Editing a minibinder against a CpXC domain-containing protein

The target is a CpXC domain-containing protein from Eubacteriales.

Target sequence: MLLPAAVRPYAADVDGTDSRVRCAIALSGSKDLRIQLCGRLKRGLFGRNQLLADGNVLCVALHQPDGDVPLFDSRCDGYANVLDDRQPPAPIPLHPAICPKCRNAAFQVRLTFEYPEAEELAAFANPDNMFTWVWLSLRCTRCHAVFRGDFTAD

Starting binder: GRIVQEAYRRNRFGNPQFIVVERLDDGDYDIYFFPIVNGRLFTRRHRSPRPYVFRSEPDPDVYFVAFRDDRGDLVLIAFVNGRRYVAIVPD

Backbone model:
């Protein structure tokens, strides 16, 4: 079963096929997470809420007392969603993810990784990191608003 | 759909990659990726509700064309350092 190495220690409820793997994220058995984010949570019409990159950069980390644990960093793991080819300078500081609807700071996180077909993957020594597309979902634990984003890593 | 973007670049794994973006009638996009891995051309398709802009990295030894043929198939013909690659993607 394919899954990025950075995510594997925190993955729960892993499900999917050889080409598309989904998981929830848990820390010490809890799926109620504080998230450090370089990106934006944007409310949309009719509940179509978005997780957006900040320019060409998306970084998502789990906050814990000993420090932040990176799950995804577009500068290392792939490209962020590029609607504008201007690139912010690095480094970009992380900030706590806060629900823009109710101001809650706790989220449930789900990730989906799409991988190339097995024939293409056979050319690579480390197929776990060869994902080509990432979907991220942050669900506010208080108001249940869901912020979704998809990002190419191809 | 209508082709709205064509790009060439090396992907994050260092492989040559051609990209074709089509806008569909419902406003969604199909994004086709054509990486060359170990001398073989592959095809991937992703449906997206959002436009993406891919930076192209020009190379004088690389060119390609992409089009929908009379049967509706998406055709990519690419030349990389004199070697010809062809992909045909059914609708």
């Amino acid at each position: 079963m394919l899954l990025p190495a950075a995510v594997r220690p925190y993955a729960a409820d892993v499900d999917g096929t050889d080409s598309r793997v989904r998981c929830a994220i848990a820390l010490s058995g809890s799926k109620d997470l504080r998230i450090q984010l370089c990106g934006r949570l944007k409310r949309g019409l009719f509940g179509r809420n978005q997780l957006l990159a900040d320019g060409n950069v998306l970084c998502v980390a789990l906050h814990q007392p000993d420090g932040d644990v990176p799950l995804f960093d577009s500068r290392c793991d792939g490209y962020a969603n590029v609607l504008d080819d201007r690139q912010p300078p690095a480094p970009i500081p992380l900030h706590p993810a806060i629900c823009p609807k109710c101001r809650n700071a706790a989220f449930q996180v789900r990730l989906t990784f799409e991988y190339p077909e097995a024939e293409e993957l056979a050319a690579f020594a480390n197929p776990d990191n060869m994902f080509t597309w990432v979907w991220l979902s942050l669900r506010c634990t208080r108001c249940h608003a869901v912020f979704r984003g998809d990002f190419t890593a191809d | 759909g209508r082709i709205v973007q064509e790009a060439y670049r090396r992907n994050r794994f260092g492989n040559p990659q051609f990209i074709v973006v089509e806008r569909l009638d419902d406003g969604d996009y199909d994004i086709y990726f054509f990486p060359i891995v170990n001398g073989r051309l592959f095809t991937r398709r992703h449906r997206s509700p959002r436009p993406y802009v891919f930076r192209s990295e020009p190379d004088p030894d690389v060119y390609f064309v992409a089009f929908r043929d009379d049967r509706g198939d998406l055709v990519l013909i690419a030349f990389v350092n004199g070697r010809r690659y062809v992909a045909i993607v059914p609708d």

Every structure and outcome described here is a computational prediction, and none has been measured.

What does R9→Y do in the binder's first strand?

Result: The variant ranks about level with the start, which remains the running best. The residue trades a hydrogen bond to the backbone of target D154 for packing against target N81, which binder Y52 stops touching.

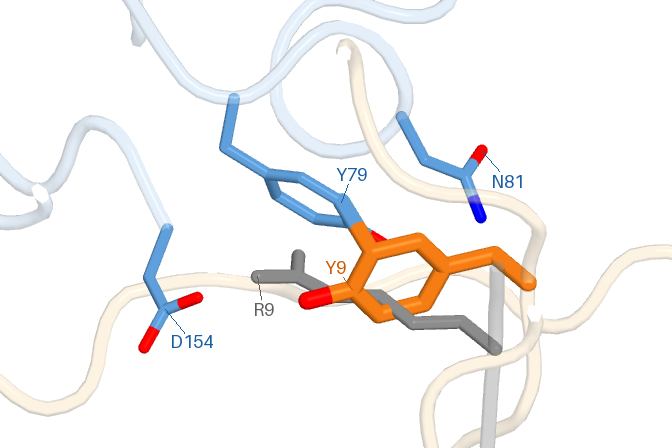
R9→Y near target Y79, N81 and D154, with the old side chain gray, the new one orange and target residues blue. Throughout, dashed lines are the polar contacts of just the one model drawn; the text counts only contacts that most of the models share.

What about Q17→H in the binder's second strand, with R44→Y in its fourth?

Result: The pair ranks far worse. Both new residues hydrogen-bond to target D154, but neutral tyrosine cannot keep arginine's salt bridges to target E120 and D154. That loss is a plausible cause, though neither edit is tested alone.

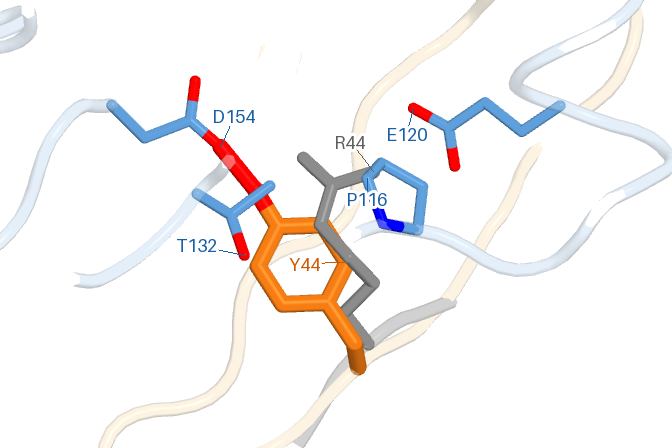
R44→Y among target P116, E120, T132 and D154.

How does F13→W fare in a binder loop?

Result: The ranking hardly moves. The larger ring rests against the same hydrophobic target residues, F124 and M130.

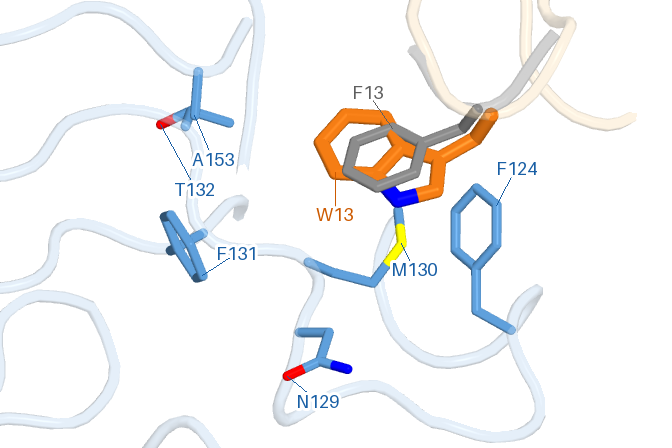
F13→W beside target F124 and M130.

What if Q17→N joins the binder loop edits R50→H and Y52→A?

Result: This variant ranks about the same. It gives up hydrogen bonds to target D154 and D150, a salt bridge to D150, and ring packing on target W133 and T152. Histidine now touches target L83, but the contacts do not explain why these losses are tolerated.

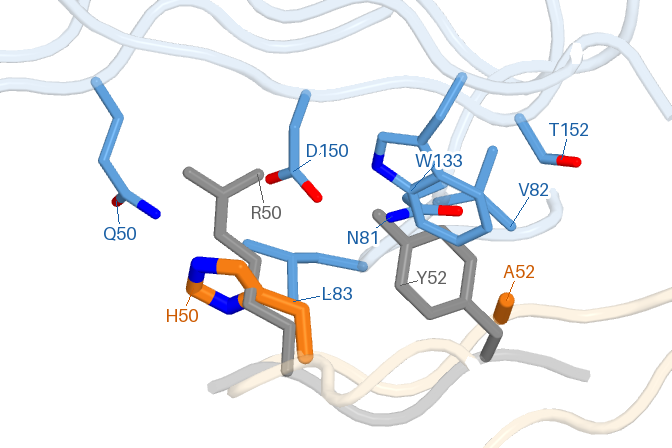
Y52→A and R50→H near target N81, L83, W133 and D150.

What comes of R12→N, F42→G and Y52→L, all in binder loops?

Result: Together they rank far worse, and the binder cannot be placed reliably on the target. Previously, binder R12 hydrogen-bonded to the target backbone, F42 lay against target E119 and E120, and Y52 against target W133 and T152. Smaller side chains may remove that support, but no single edit can be blamed.

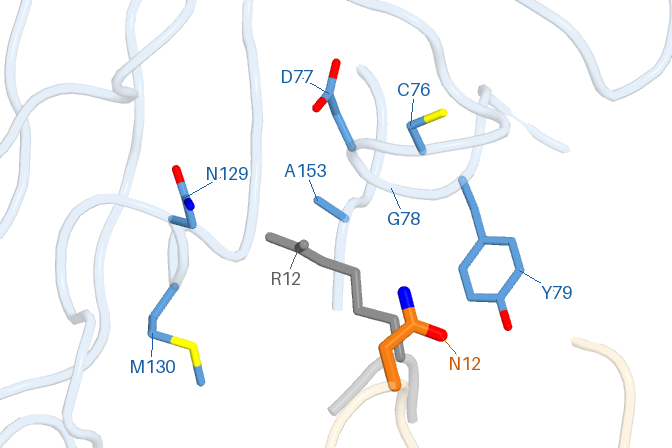
R12→N, overlaid on the earlier design's pose, near target D77, N129 and A153.

How does R9→K compare in the binder's first strand?

Result: It ranks roughly even with the start, still the running best. Lysine keeps the charge but loses the hydrogen bond to the backbone of target D154. As with tyrosine here, that bond appears dispensable.

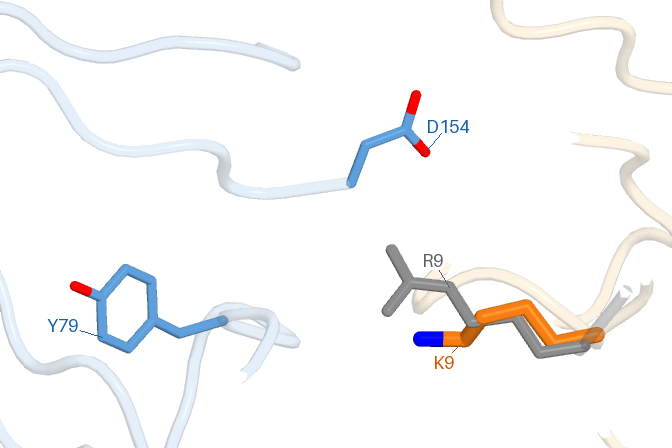
R9→K near target Y79 and D154.

What happens with R40→K and Y52→F in the binder's loops?

Result: The variant ranks better and becomes the running best. Lysine preserves the salt bridge to target E119. Phenylalanine stays against target W133 and T152 while shedding tyrosine's hydrogen bonds to target D150. A nonpolar ring may suit this patch, although either edit could account for the gain.

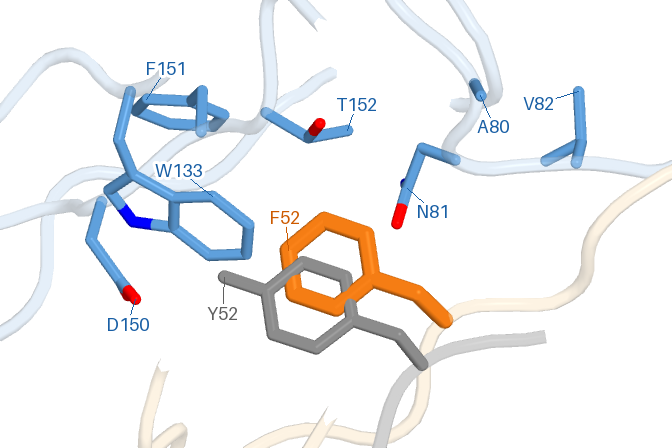
Y52→F beside target W133, D150 and T152.

What about the reversal F52→Y, with F33→L in the binder's third strand and R47→K in its fourth?

Result: This combination ranks worse. Leucine scarcely reaches target W133 and D154, where binder F33 packed. Tyrosine regains a hydrogen bond to the backbone of target D150, and binder position 47 makes little contact either way. The missing ring at 33 or the restored hydroxyl at 52 could be responsible.

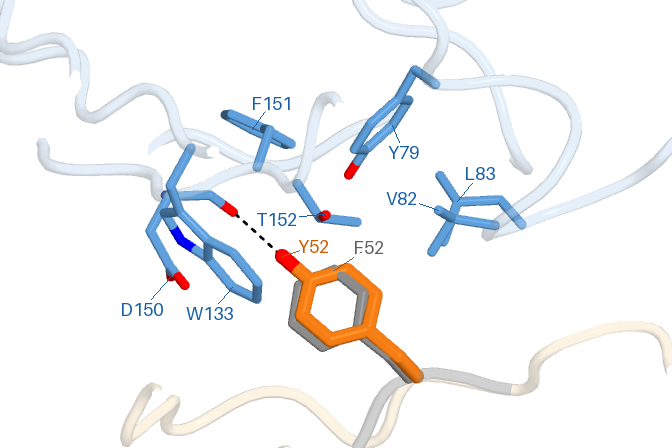
F52→Y near target V82, W133, D150 and T152.

What does R44→H do in the binder's fourth strand?

Result: It ranks better, so H44 joins K40 and F52 in the running best. Hydrogen bonds replace the salt bridges to target E120 and D154, and packing extends from target T132 to P116 and both acids. Binder H46 also gains contacts with target T132 and D154. A compact polar ring seems to fit this acidic site better than a long charged chain.

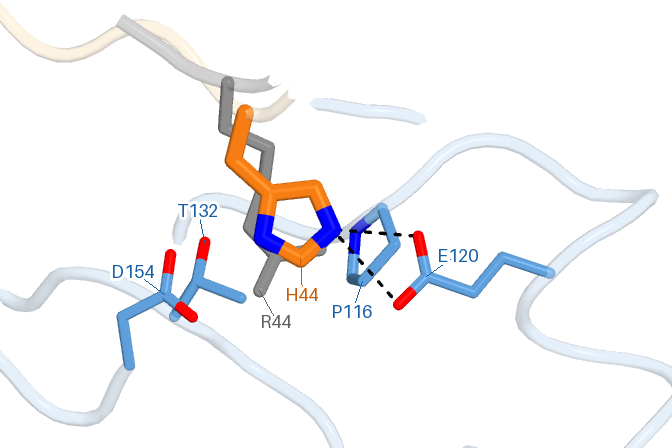
R44→H among target P116, E120, T132 and D154.

How do the binder's strand edits R9→F and P35→L fare with the loop edit K40→R?

Result: They rank far worse, and the binder shifts. Its positions 9 and 40 lose steady contact, L35 meets target Y79, and binder F13 leaves target F124 and M130. Since the binder tolerated Y9 and R40 earlier, suspicion falls on losing proline's backbone constraint, though that edit is not isolated.

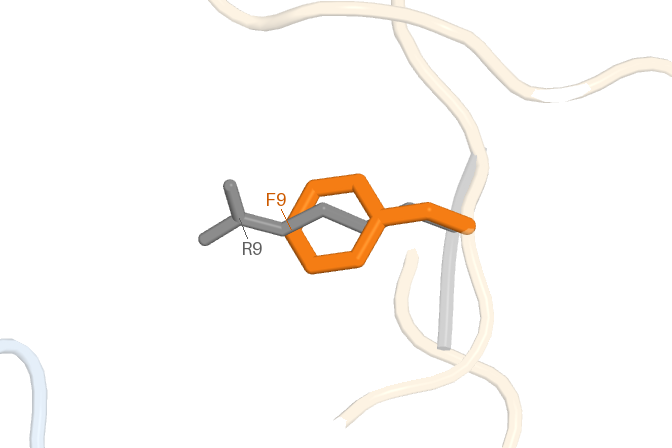
R9→F with the old binder overlaid on the new pose and no target residue near enough to draw.

What if the binder takes K40→I in a loop and R47→H in its fourth strand?

Result: The ranking is essentially unchanged, and neither edit is kept. Isoleucine forfeits the salt bridge to target E119, suggesting that it matters little, while histidine only grazes target W135.

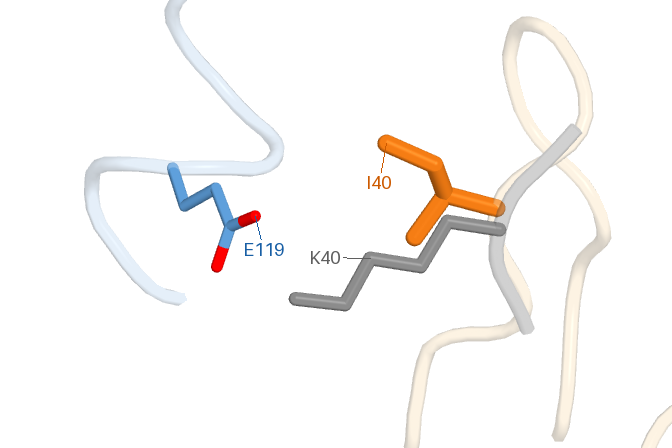
K40→I beside target E119.

What is the effect of H46→W in the binder's fourth strand?

Result: Tryptophan ranks worse. It adds packing on target W135 but loses histidine's hydrogen bonds to target E114, T132 and D154. Binder I31 and S48 also lose their contacts with target W133 and D150, respectively. Extra bulk appears a poor exchange for these interactions.

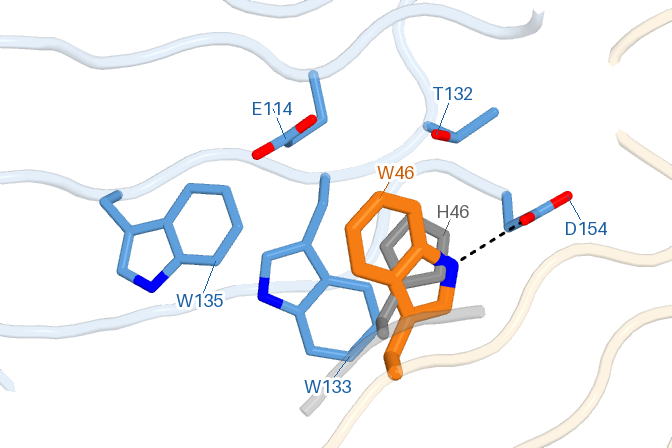
H46→W among target E114, T132, W133, W135 and D154.

What about the binder loop edits F13→L and N38→Q, with R45→A in the fourth strand?

Result: This variant ranks better, and all three edits enter the running best. Leucine packs against target Y79 and F124, where phenylalanine touched F124 and M130, and binder H44 now reaches Y79 too. Binder positions 38 and 45 remain marginal to the interface. The contacts point toward leucine, but its contribution cannot be separated from theirs.

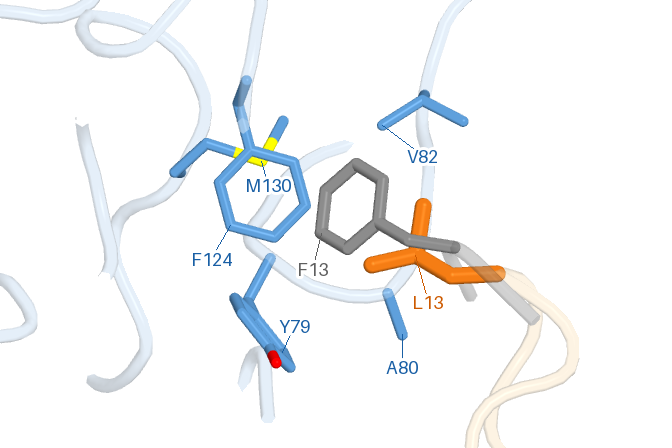
F13→L near target Y79, F124 and M130.

What follows from F42→L in a binder loop and H44→K in the adjoining strand?

Result: The pair ranks far worse, with the binder displaced. Leucine only brushes target E119, where phenylalanine covered E117, E119 and E120. Lysine loses histidine's hydrogen bonds and nearly all its packing. Positive charge alone seems insufficient for this acidic surface.

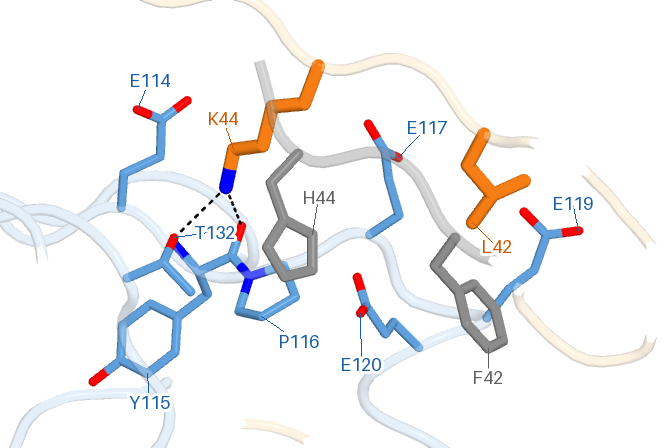
H44→K and F42→L near target P116, E117, E119, E120 and T132.

How do F33→H and H44→Y compare, in the binder's third and fourth strands?

Result: They rank far worse than the running best. Binder H33 hydrogen-bonds to target W133 in place of packing. Y44 keeps target T132 and D154 but loses Y79, P116 and E120. Both variants with this tyrosine lose its position's link to E120 and fare badly, which suggests a poor fit, although each carries another edit.

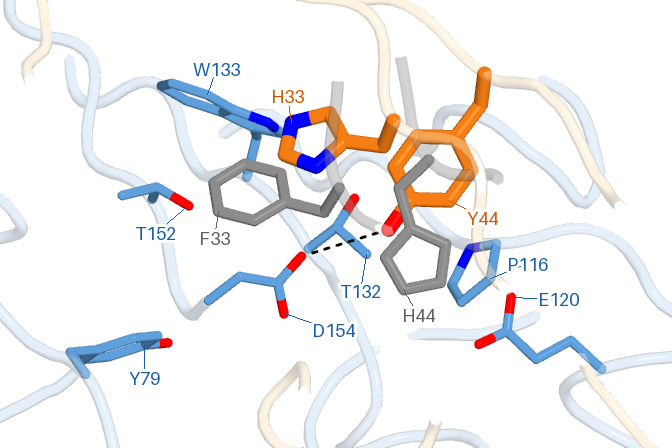
H44→Y and F33→H near target E120, T132, W133 and D154.

What happens with the binder loop edits L13→F and F52→R, plus P35→V in the third strand?

Result: The variant ranks far worse, and the pose changes. Binder positions 13, 35 and 44 all lose target Y79. Arginine forms a salt bridge with target D150 but gives up the ring's packing on W133 and T152. Lost packing or the replaced proline may explain the drop.

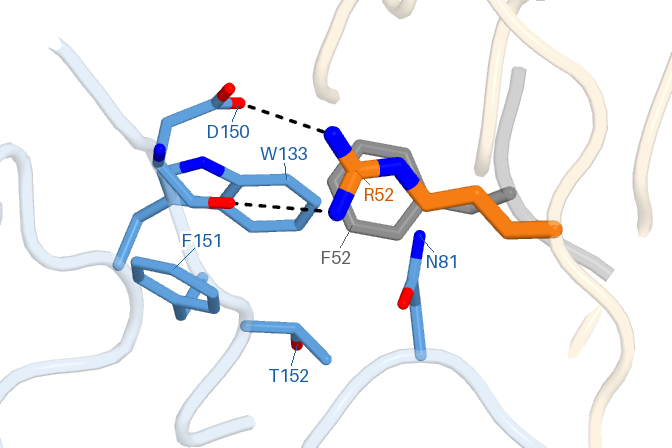
F52→R near target W133, D150 and T152.

Which design ranks best overall?

The binder carrying F13→L, N38→Q, R40→K, R44→H, R45→A and Y52→F ranks far better than the start, and its interface is predicted with confidence.

Final binder: GRIVQEAYRRNRLGNPQFIVVERLDDGDYDIYFFPIVQGKLFTHAHRSPRPFVFRSEPDPDVYFVAFRDDRGDLVLIAFVNGRRYVAIVPD

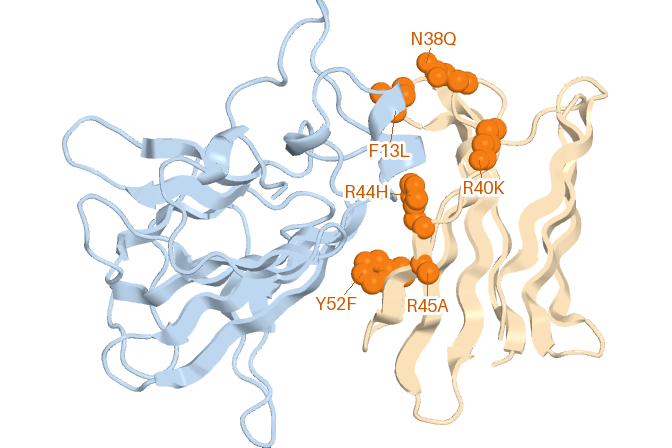
The final complex, with the target pale blue, the binder pale orange and side chains that differ from the start as orange spheres.

What does this target want from a binder?

The predictions favor compact, hydrogen-bonding rings at binder positions 44 and 46, where single edits give the clearest evidence. H44 links target E120 and D154 while packing against Y79, P116 and T132. H46 bonds to target E114 and lies against W133.

Around them, the predictions favor hydrophobic packing, though this is inferred from combined edits: binder F33 and F52 on target W133, binder F42 along target E117, E119 and E120, and binder L13 and P35 against target Y79. Binder R12 may be worth keeping for its hydrogen bonds to the target backbone, while positions 9 and 40 tolerate some change.

The predictions disfavor tryptophan at binder position 46, along with variants that put tyrosine or lysine at 44, replace P35, or remove the phenylalanine at 33 or 42. Although the site is acidic, close fit appears to count for more than added positive charge.